# Sixteen Amino Acids' Worth of Questions: Reading a Minibinder on a DUF5104 Domain

The target is the DUF5104 domain-containing protein from *Anaerobutyricum hallii*.

Target sequence: MCKKKLFVCSFFILLLLCGCHNRKTQIKSQKLESATTLEQEISKKTETRKWKKKLVDETGNKSYDELSNIENEVVKMLNQYQRIIFNLDKNTPDYTDKLLSMYSNQPDNGSDKNKVKKIYKDFHKEKTIASYKGFSSYGMHMKEYEIPTVVIFGLTTIHLKSSVLPEGDYDISARFVLEKDGQDWKMVKCTWGNIYKSGSVKAYDNYNGSMITYEGKYVGMLQFD

Starting binder, the first baseline: SEKLLDILRELVSLLEDDEDFDESSFFSLVDEFLAELKSSTSEGSSPSSRISDEEAAEYFEEFFEIMEIYFEKFGSDGFSFLFR

Predicted complex (target, then binder):
């Protein structure tokens, strides 16, 4: 079961090397001292975010800004999808067709869309009342096969009351596979980890950023504000 | 860094135990890994513990594969987990 994973661990562990990045920005002039002080305060906030940003080289053919826009589009879509699933009470009409419309129509993509048909029914059967609180990515891969594809891991937070779980805030680790279908990012697969009461797994409480890779190269880490 | 590698090894070790998987320890190590990776790449980290962006990507790619294994082994395609 873990043969591929043992190989990957051994490979990456043995090949890690120190790299040097020399980034030089020359600013020719200096302006006003008061403007300089404000610029330094803005620069400190920007530097806190800049460790999360770099440009992808020409072999990837995508800039950091371009990949950041793709992540924003993907997360926006995922928020819309999860808002449908996790905003539910006894009066919420069946949302199955709306969820299905967010799935890719590409053939032979291994889609799990047939399993969507049971989500509303199962939640409603258990008298689930839920409200969506948010999603924080902790990693995104983009690969360009024949069709651009994204795999994204993250943490979904919901407020939940059901016949099985005490009312409260819960965290769910999630994995999503999306692909381009026309101009839109569409769902292919949703995989859910176990559910935890919020605060019982610290990574879920304190993590609010994404590491983005493109074709196996590091691009940066974005945080959702 | 040796700490990042040690965490990755322990994550793999936990995943290899199918029947006695300690999920709480696994996600505690995930938290520790992400915090250490963030610290090792931030501007305020010590020079001896700082890693390059290329090194960070390599560590993260291994972590990503570990998470792929987790979801393959223990993930659910639906919400039956709410009713267990």
């Amino acid at each position: 079961m873990c043969k591929k994973k043992l190989f990957v661990c051994s490979f990456f562990i043995l090949l890690l090397l120190c790299g040097c990045h020399n980034r030089k920005t020359q600013i020719k002039s200096q302006k006003l001292e008061s403007a300089t002080t404000l610029e330094q305060e803005i620069s400190k906030k920007t530097e806190t975010r800049k460790w999360k940003k770099k440009l992808v080289d020409e072999t990837g053919n995508k800039s950091y800004d371009e990949l950041s826009n793709i992540e924003n589009e993907v997360v926006k879509m995922l928020n819309q999808y999860q808002r449908i699933i996790f905003n539910l009470d006894k009066n919420t009409p069946d949302y199955t067709d709306k969820l299905l419309s967010m799935y890719s129509n590409q053939p032979d993509n291994g889609s799990d869309k047939n399993k969507v048909k049971k989500i509303y029914k199962d939640f409603h059967k258990e008298k689930t009342i839920a409200s969506y609180k948010g999603f924080s990515s902790y990693g995104m891969h983009m690969k360009e096969y024949e069709i651009p594809t994204v795999v994204i891991f993250g943490l979904t937070t919901i407020h939940l009351k059901s016949s099985v779980l005490p009312e409260g805030d819960y965290d769910i680790s999630a994995r999503f596979v999306l692909e381009k279908d026309g101009q839109d990012w569409k769902m292919v697969k949703c995989t859910w980890g176990n559910i935890y009461k919020s605060g019982s797994v610290k990574a879920y409480d304190n993590y609010n950023g994404s590491m983005i890779t493109y074709e196996g190269k590091y691009v940066g880490m974005l945080q959702f504000d | 860094s040796e700490k990042l590698l040690d965490i990755l090894r322990e994550l793999v070790s936990l995943l290899e135990d199918d029947e006695d998987f300690d999920e709480s320890s696994f996600f505690s190590l995930v938290d520790e890994f992400l915090a250490e990776l963030k610290s090792s790449t931030s501007e305020g980290s010590s020079p001896s513990s700082r890693i390059s962006d290329e090194e960070a990507a390599e560590y993260f790619e291994e972590f990503f594969e570990i998470m792929e294994i987790y979801f393959e082994k223990f993930g659910s395609d639906g919400f039956s987990f709410l009713f267990r």

All structures and binding outcomes described here are computed predictions; none has been measured.

## F64->Y

F64 sits on the binder's third helix, where its ring packs against target strand residues G139, M140, H141, V151 and F153. The change keeps the ring and adds a hydroxyl. Can this pocket take a slightly larger, more polar aromatic?

Prediction: the mutant scores below the baseline, which stays as it is. Y64 still packs on H141, V151 and F153, but contact with G139 and M140 is gone, and the binder's pose shifts. Elsewhere, binder D53 loses target Y218. A likely reason is that the added polar group suits this mostly greasy surface less well than a plain ring.

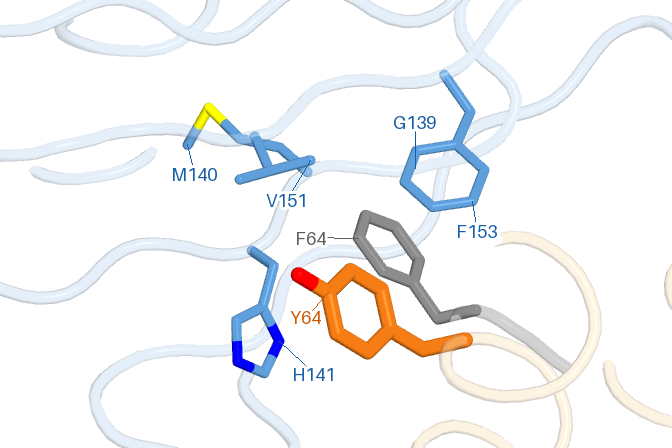
Close-up of F64->Y, with the old side chain gray, the new one orange and target residues G139, M140, H141, V151 and F153 blue. Here and below, any dashes link polar atoms that lie close in one sampled model; the text goes by what most predictions agree on, which may be fewer bonds.

## F83->L

F83 lies in the loop near the binder's C-terminus and packs on D122, F123 and E126 of a target helix. Leucine is also hydrophobic, but smaller and without a ring. Is greasiness alone enough here?

Prediction: binding is weaker than the baseline's, so F83 is kept. L83 makes no lasting contact with the target. The pose shifts too: binder F27 loses V201 and Y204, and D53 loses Y218. Leucine is probably too small to cover what the phenylalanine covers.

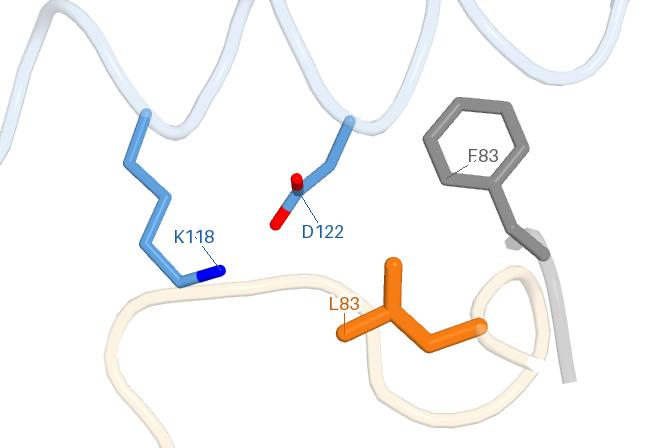
Close-up of F83->L, with the old binder laid onto the new pose and target residues K118 and D122 drawn.

## L34->Y / E43->Y

L34, on the binder's second helix, packs on Y207 in a target loop. E43 sits in a binder loop and touches nothing on the target. Both become tyrosine. Does a longer, aromatic side chain at 34 find more to hold?

Prediction: the effect is negative, and the baseline is unchanged. Yet Y34 gains contacts: it packs on Y138, Y207, M211 and M221, and its side chain hydrogen-bonds to the backbone of G209. Y43 still touches nothing. Elsewhere, binder E61 loses its hydrogen bond to T213 and L82 loses I195, while L5 gains L17. The longer contact list at 34 does not explain the poorer result, and the two changes cannot be separated.

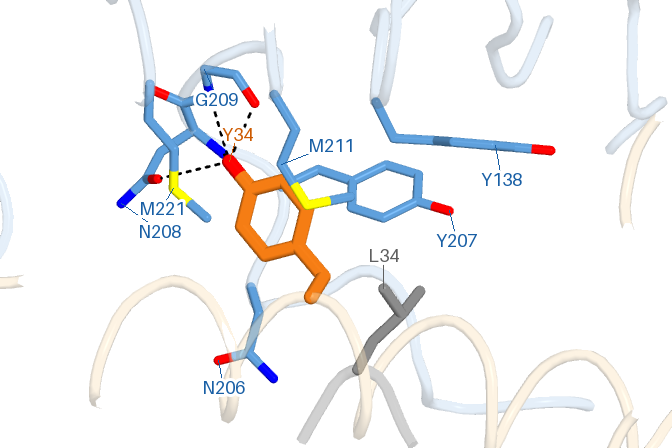
Close-up of L34->Y, with target residues Y138, N206, Y207, N208, G209, M211 and M221 drawn.

## E55->F / E68->L

Both residues are on the third helix. E55 has no steady target contact. E68 packs on F153 and R175 and forms a salt bridge with R175, a target strand residue. The mutant replaces both acids with hydrophobic side chains. What becomes of the interface without them?

Prediction: the mutant falls far below the baseline, which stands. The model does not settle on a trustworthy placement for this binder, so there are no new contacts to interpret. Leucine carries no charge and cannot keep the salt bridge with R175, which may be part of the loss, but E55->F came along with it and could share the blame.

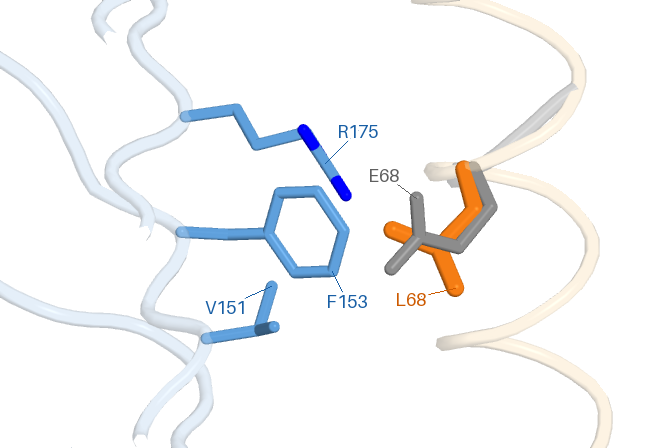
Close-up of E68->L, with the variant laid onto the earlier design's pose and target residues V151, F153 and R175 drawn.

## E23->S / F60->Q

E23, on the second helix, packs on target strand residues N194 and Y196 and hydrogen-bonds to both. F60, on the third helix, packs on G139 and M211. One change shortens a charged side chain; the other swaps an aromatic ring for a polar amide. Can the interface afford both?

Prediction: binding is stronger, and this mutant becomes the new baseline. S23 packs on N194 and hydrogen-bonds to Y196 through both its side chain and its backbone. Q60 keeps M211, gives up G139 and picks up Y218. With the shifted pose, F64 reaches M211 and Y70 hydrogen-bonds to N194, while F27 loses Y204, E61 loses its hydrogen bond to T213 and F71 loses W192. Small and polar seems to suit position 23, beside a polar asparagine and a tyrosine, but nothing here shows which change brings the gain.

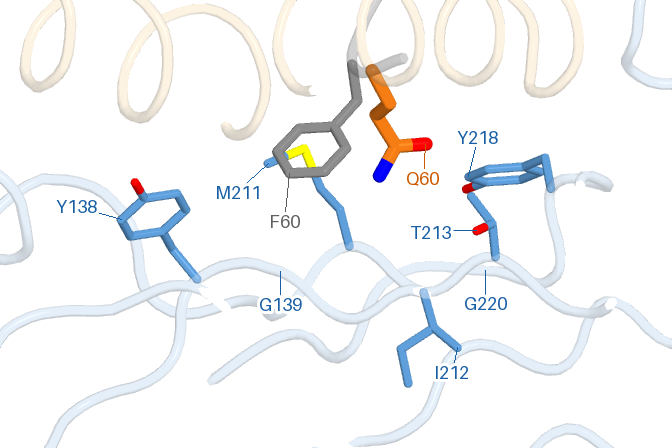
Close-up of F60->Q, with target residues Y138, G139, M211, I212, T213, Y218 and G220 drawn.

## E58->Y / F71->G

Both positions are on the third helix. E58 has no steady target contact. F71 packs on F153, S173, A174, R175 and T191, all in target strands. Glycine removes its side chain altogether, while tyrosine puts a ring at 58. How much rests on F71?

Prediction: the effect is strongly negative, and the baseline remains. No dependable pose emerges, so the new contacts cannot be read. Losing a whole aromatic side chain from a well-packed spot is a plausible cause, though E58->Y is not ruled out as a contributor.

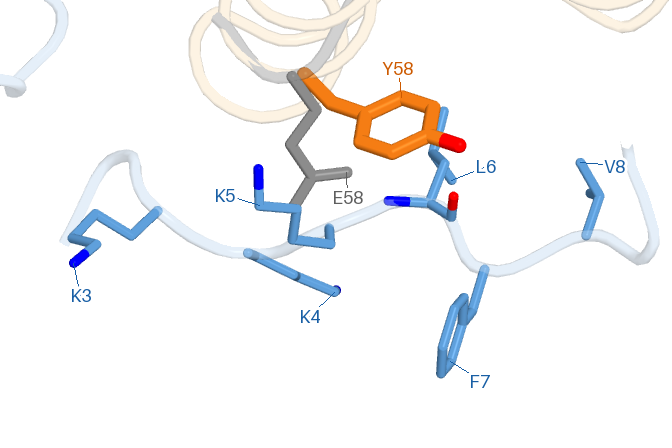
Close-up of E58->Y, with the variant laid onto the earlier design's pose and target residues K3, K4, K5, L6, F7 and V8 drawn.

## E19->Y / F83->M

E19 is a loop residue with no steady target contact. F83 packs on D122, F123 and E126, as before. Methionine is long, flexible and hydrophobic. Can it stand in for the ring that leucine could not replace?

Prediction: the mutant scores far below the baseline, which is kept. Again the model offers no reliable pose. Together with F83->L, the result is consistent with position 83 needing an aromatic ring, but only the leucine change was made alone; here E19->Y may also do harm.

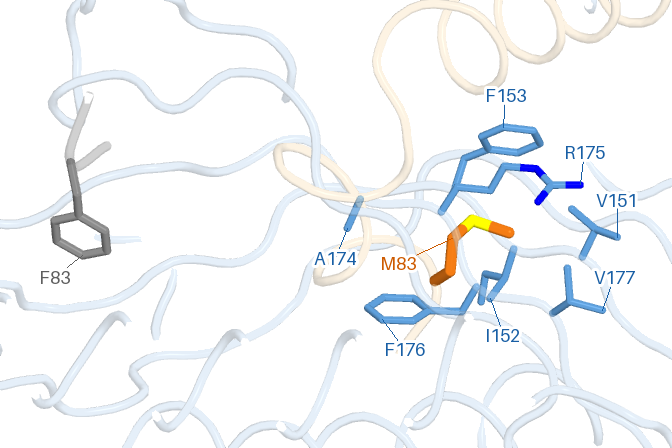
Close-up of F83->M, with the variant laid onto the earlier design's pose and target residues V151, I152, F153, A174, R175, F176 and V177 drawn.

## L34->E / F64->R

In the current baseline, L34 packs on Y138 and Y207, and F64 packs on G139, H141, F153 and M211. Both hydrophobic residues become charged, one negative and one positive. Will this surface accept charge?

Prediction: binding is much weaker, and the baseline does not move. E34 now packs on M211 and M221, while R64 is left with H141 alone. In the shifted pose, binder D31 loses K202, A57 loses Y218 and F83 loses D122; K38 gains M221. Charged groups set against largely hydrophobic neighbors are a likely cause, though the two changes cannot be weighed separately.

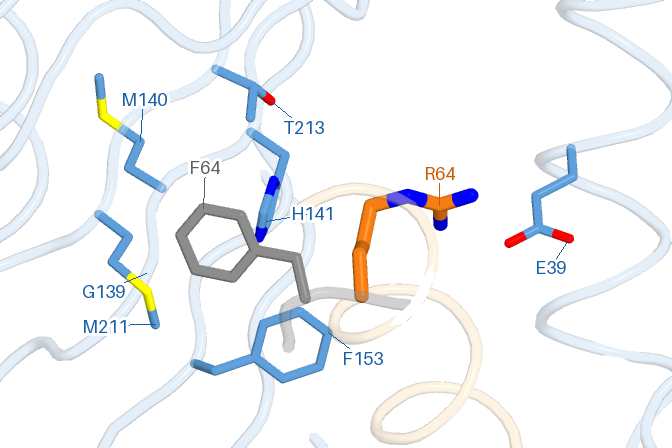
Close-up of F64->R, with target residues E39, G139, M140, H141, F153, M211 and T213 drawn.

## E16->I

E16 is on the binder's first helix and has no steady contact with the target. Isoleucine trades its charge for a greasy side chain. Does a new hydrophobic contact at the edge add anything?

Prediction: the mutant scores level with the baseline, which is retained. I16 does pack on target L17, and binder F81 gains I172 as the pose shifts. Two greasy side chains meeting makes chemical sense, yet the extra contacts bring no clear predicted benefit.

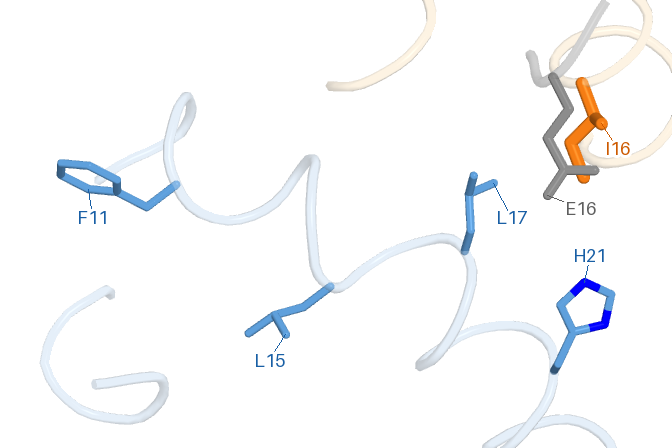
Close-up of E16->I, with target residues F11, L15, L17 and H21 drawn.

## E58->Q / F71->N

E58 still lacks a steady target contact, and F71 still packs on F153, S173, A174, R175 and T191. Glutamine is a mild, uncharged replacement at 58; asparagine is small and polar at 71. Can a polar side chain do F71's job?

Prediction: the mutant ranks far below the baseline, so neither change is carried forward. Its pose is too uncertain to give contacts. Asparagine, like glycine before it, lacks the size and greasiness to fill the ring's place, which may explain both results. Position 58 changed each time, however, so the case against altering F71 is strong but not isolated.

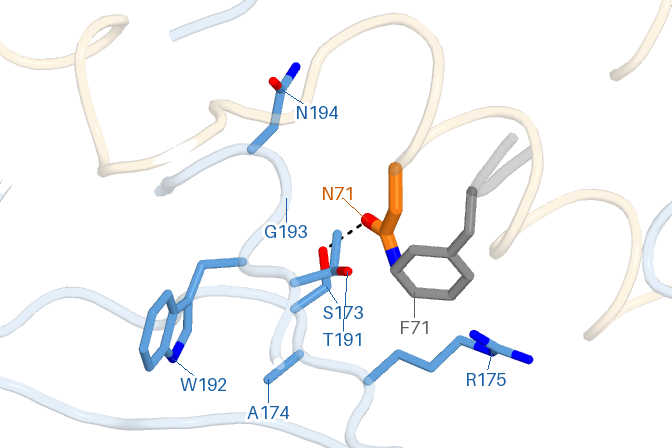
Close-up of F71->N, with target residues S173, A174, R175, T191, W192, G193 and N194 drawn.

## F64->L / E72->I

F64 packs on G139, H141, F153 and M211. E72, further along the third helix, has no steady target contact. Here the ring at 64 gives way to a smaller hydrophobic side chain, and an acid becomes isoleucine. Does position 64 need a ring, or just something greasy?

Prediction: there is no clear difference in binding, and the baseline stays. L64 holds H141, F153 and M211, losing only G139, and I72 touches nothing. Elsewhere, D31 trades its packing on K202 for V201 and a side-chain hydrogen bond to K202's backbone, L37 gains F224, F27 loses S173 and Q60 loses Y218. Leucine is probably tolerated because it remains hydrophobic, unlike arginine, although E72->I could be masking a small effect.

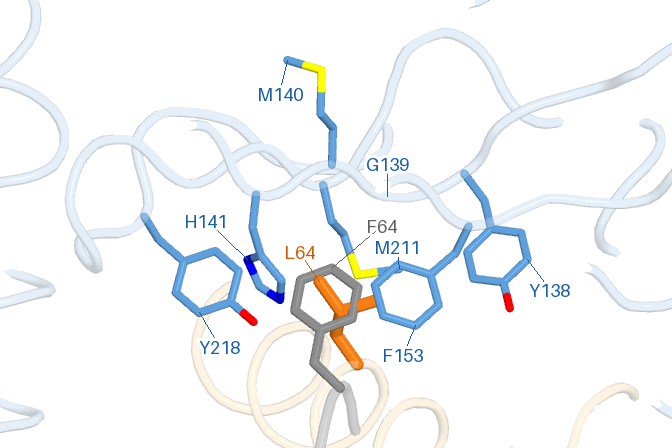
Close-up of F64->L, with target residues Y138, G139, M140, H141, F153, M211 and Y218 drawn.

## L37->F

L37, on the second helix, packs on M211 in a target loop. Phenylalanine is larger and aromatic, but still hydrophobic. Is there room for it?

Prediction: the effect is positive, and this mutant becomes the new baseline. F37 packs on the same residue, M211, and the pose shifts. The contact list alone does not explain the gain; a broader greasy surface against methionine is a reasonable guess.

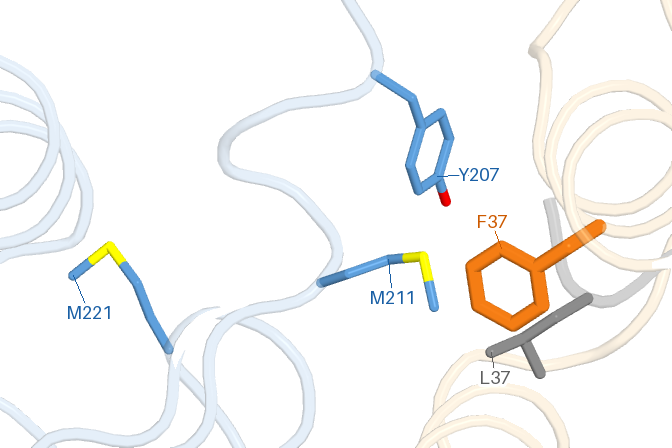
Close-up of L37->F, with target residues Y207, M211 and M221 drawn.

## F79->P

F79, in the C-terminal loop, packs on I85, F86, I119, F123 and W192. Proline is smaller and stiffens the backbone. What happens when this broad contact shrinks?

Prediction: the mutant and the baseline are about equal, and the baseline is kept. P79 still packs on F86, I119, F123 and W192, losing only I85. Away from the site, K38 loses Y207 and E65 loses F12. Proline is itself fairly hydrophobic, which may be why most of the contact survives.

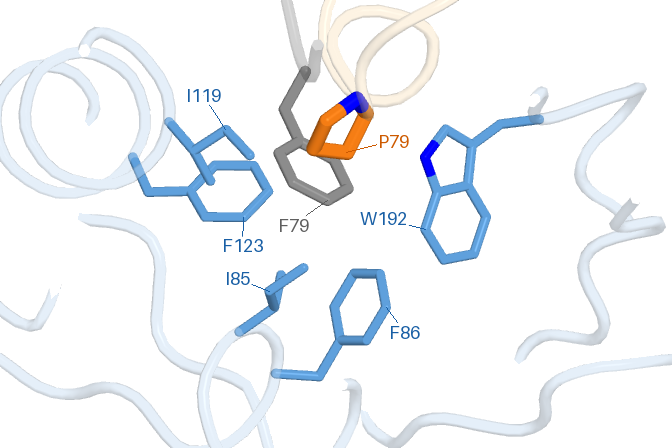
Close-up of F79->P, with target residues I85, F86, I119, F123 and W192 drawn.

## A57->D / S80->N

A57 is on the third helix and S80 in the C-terminal loop; neither has a steady target contact in this baseline. One gains a negative charge, the other a larger polar group. Can new polar contacts help at the rim?

Prediction: binding is essentially unchanged, and the baseline holds. D57 packs on K217, and its side chain hydrogen-bonds to the backbone of Y218. N80 only grazes D122, while Q60 gains T213. An acid beside a lysine is a sensible match of charge, but it earns no visible advantage here.

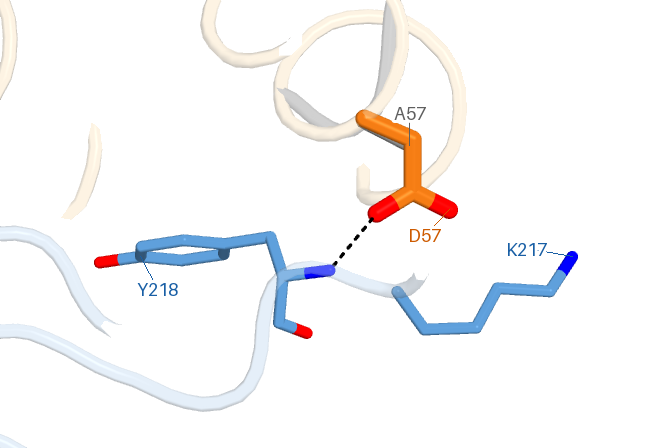
Close-up of A57->D, with the old binder laid onto the new pose and target residues K217 and Y218 drawn.

## S24->L

S24, on the second helix, makes only slight contact with Y196. Leucine is bigger and hydrophobic. Does fuller contact with that tyrosine pay?

Prediction: the score is close to the baseline's, and S24 remains. L24 packs properly on Y196, but K38 loses Y207 as the pose shifts. The gain in one place may be offset by the loss in the other.

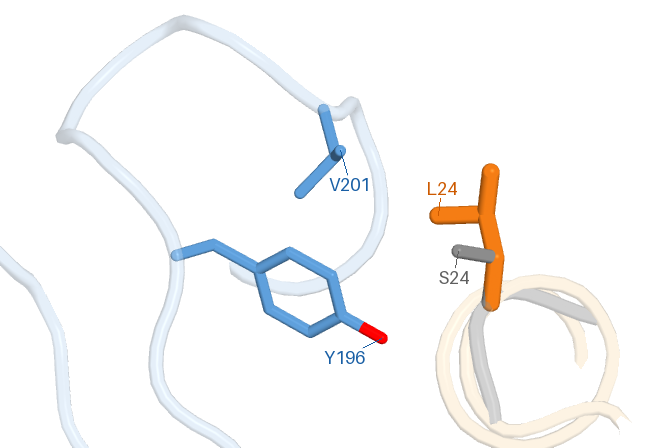
Close-up of S24->L, with the old binder laid onto the new pose and target residues Y196 and V201 drawn.

## E58->Y / E68->A

In this baseline, binder E58 packs on target R23, and binder E68 packs on F153 and R175 with its salt bridge to R175. Tyrosine replaces the first acid and alanine the second. What is left when both acids go?

Prediction: the mutant scores far below the baseline, which is unchanged. Y58 has no steady contact, and A68 merely brushes F153. D31 gains A203 and N206 and Q60 gains T213, but K38 loses Y207, E65 loses F12 and F79 loses I85. Alanine is short and uncharged, so the salt bridge disappears, a likely part of the cost; the share due to E58->Y is unknown.

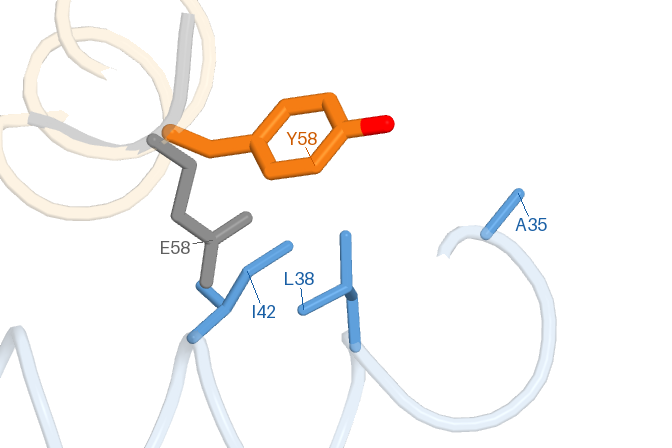
Close-up of E58->Y, with the old binder laid onto the new pose and target residues A35, L38 and I42 drawn.

## The final design

The overall best is the baseline carrying E23->S, F60->Q and L37->F. Its predicted binding is far stronger than the starting design's.

Final binder sequence: SEKLLDILRELVSLLEDDEDFDSSSFFSLVDEFLAEFKSSTSEGSSPSSRISDEEAAEYQEEFFEIMEIYFEKFGSDGFSFLFR

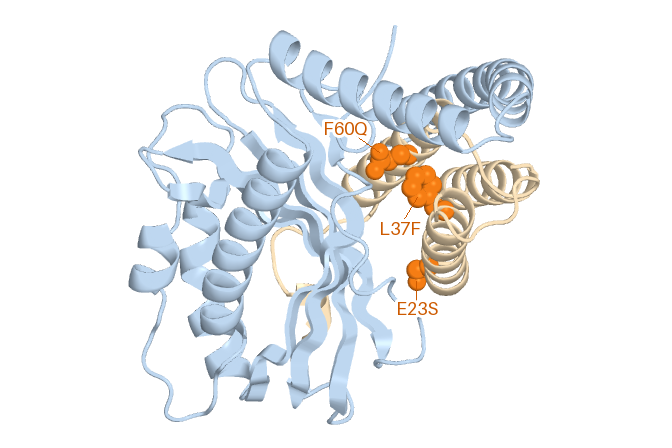
The whole final complex, with the target pale blue, the binder pale orange and the side chains that differ from the start shown as orange spheres.

## What this target wants from a binder

The predictions favor a hydrophobic core with a few well-placed polar and charged partners. At 83, keep phenylalanine against D122, F123 and E126: leucine alone weakens predicted binding, and methionine does no better in a paired mutant. At 71, a large aromatic against the strands around F153 and R175 looks important, since glycine and asparagine both accompany severe losses, though always alongside a change at 58.

Position 64 wants a hydrophobic side chain facing H141, F153 and M211. Phenylalanine serves well and leucine appears tolerated; tyrosine is worse, and arginine appears in a much weaker pair. At 34, leucine is the safe choice, as neither tyrosine nor glutamate helps in its pair. At 37, phenylalanine against M211 is favored over leucine.

Keep an acid at 68 to pair with R175; both mutants without it fare very badly, though neither isolates it. Serine at 23 and glutamine at 60 are favored together, with their separate shares unknown. Position 79 is more forgiving, accepting proline.

Avoid placing charge in the greasy center, and avoid trimming the large aromatics at 71 and 83. Do not count contacts as gains in themselves: new ones at 16, 24 and 57 leave predicted binding about where it was.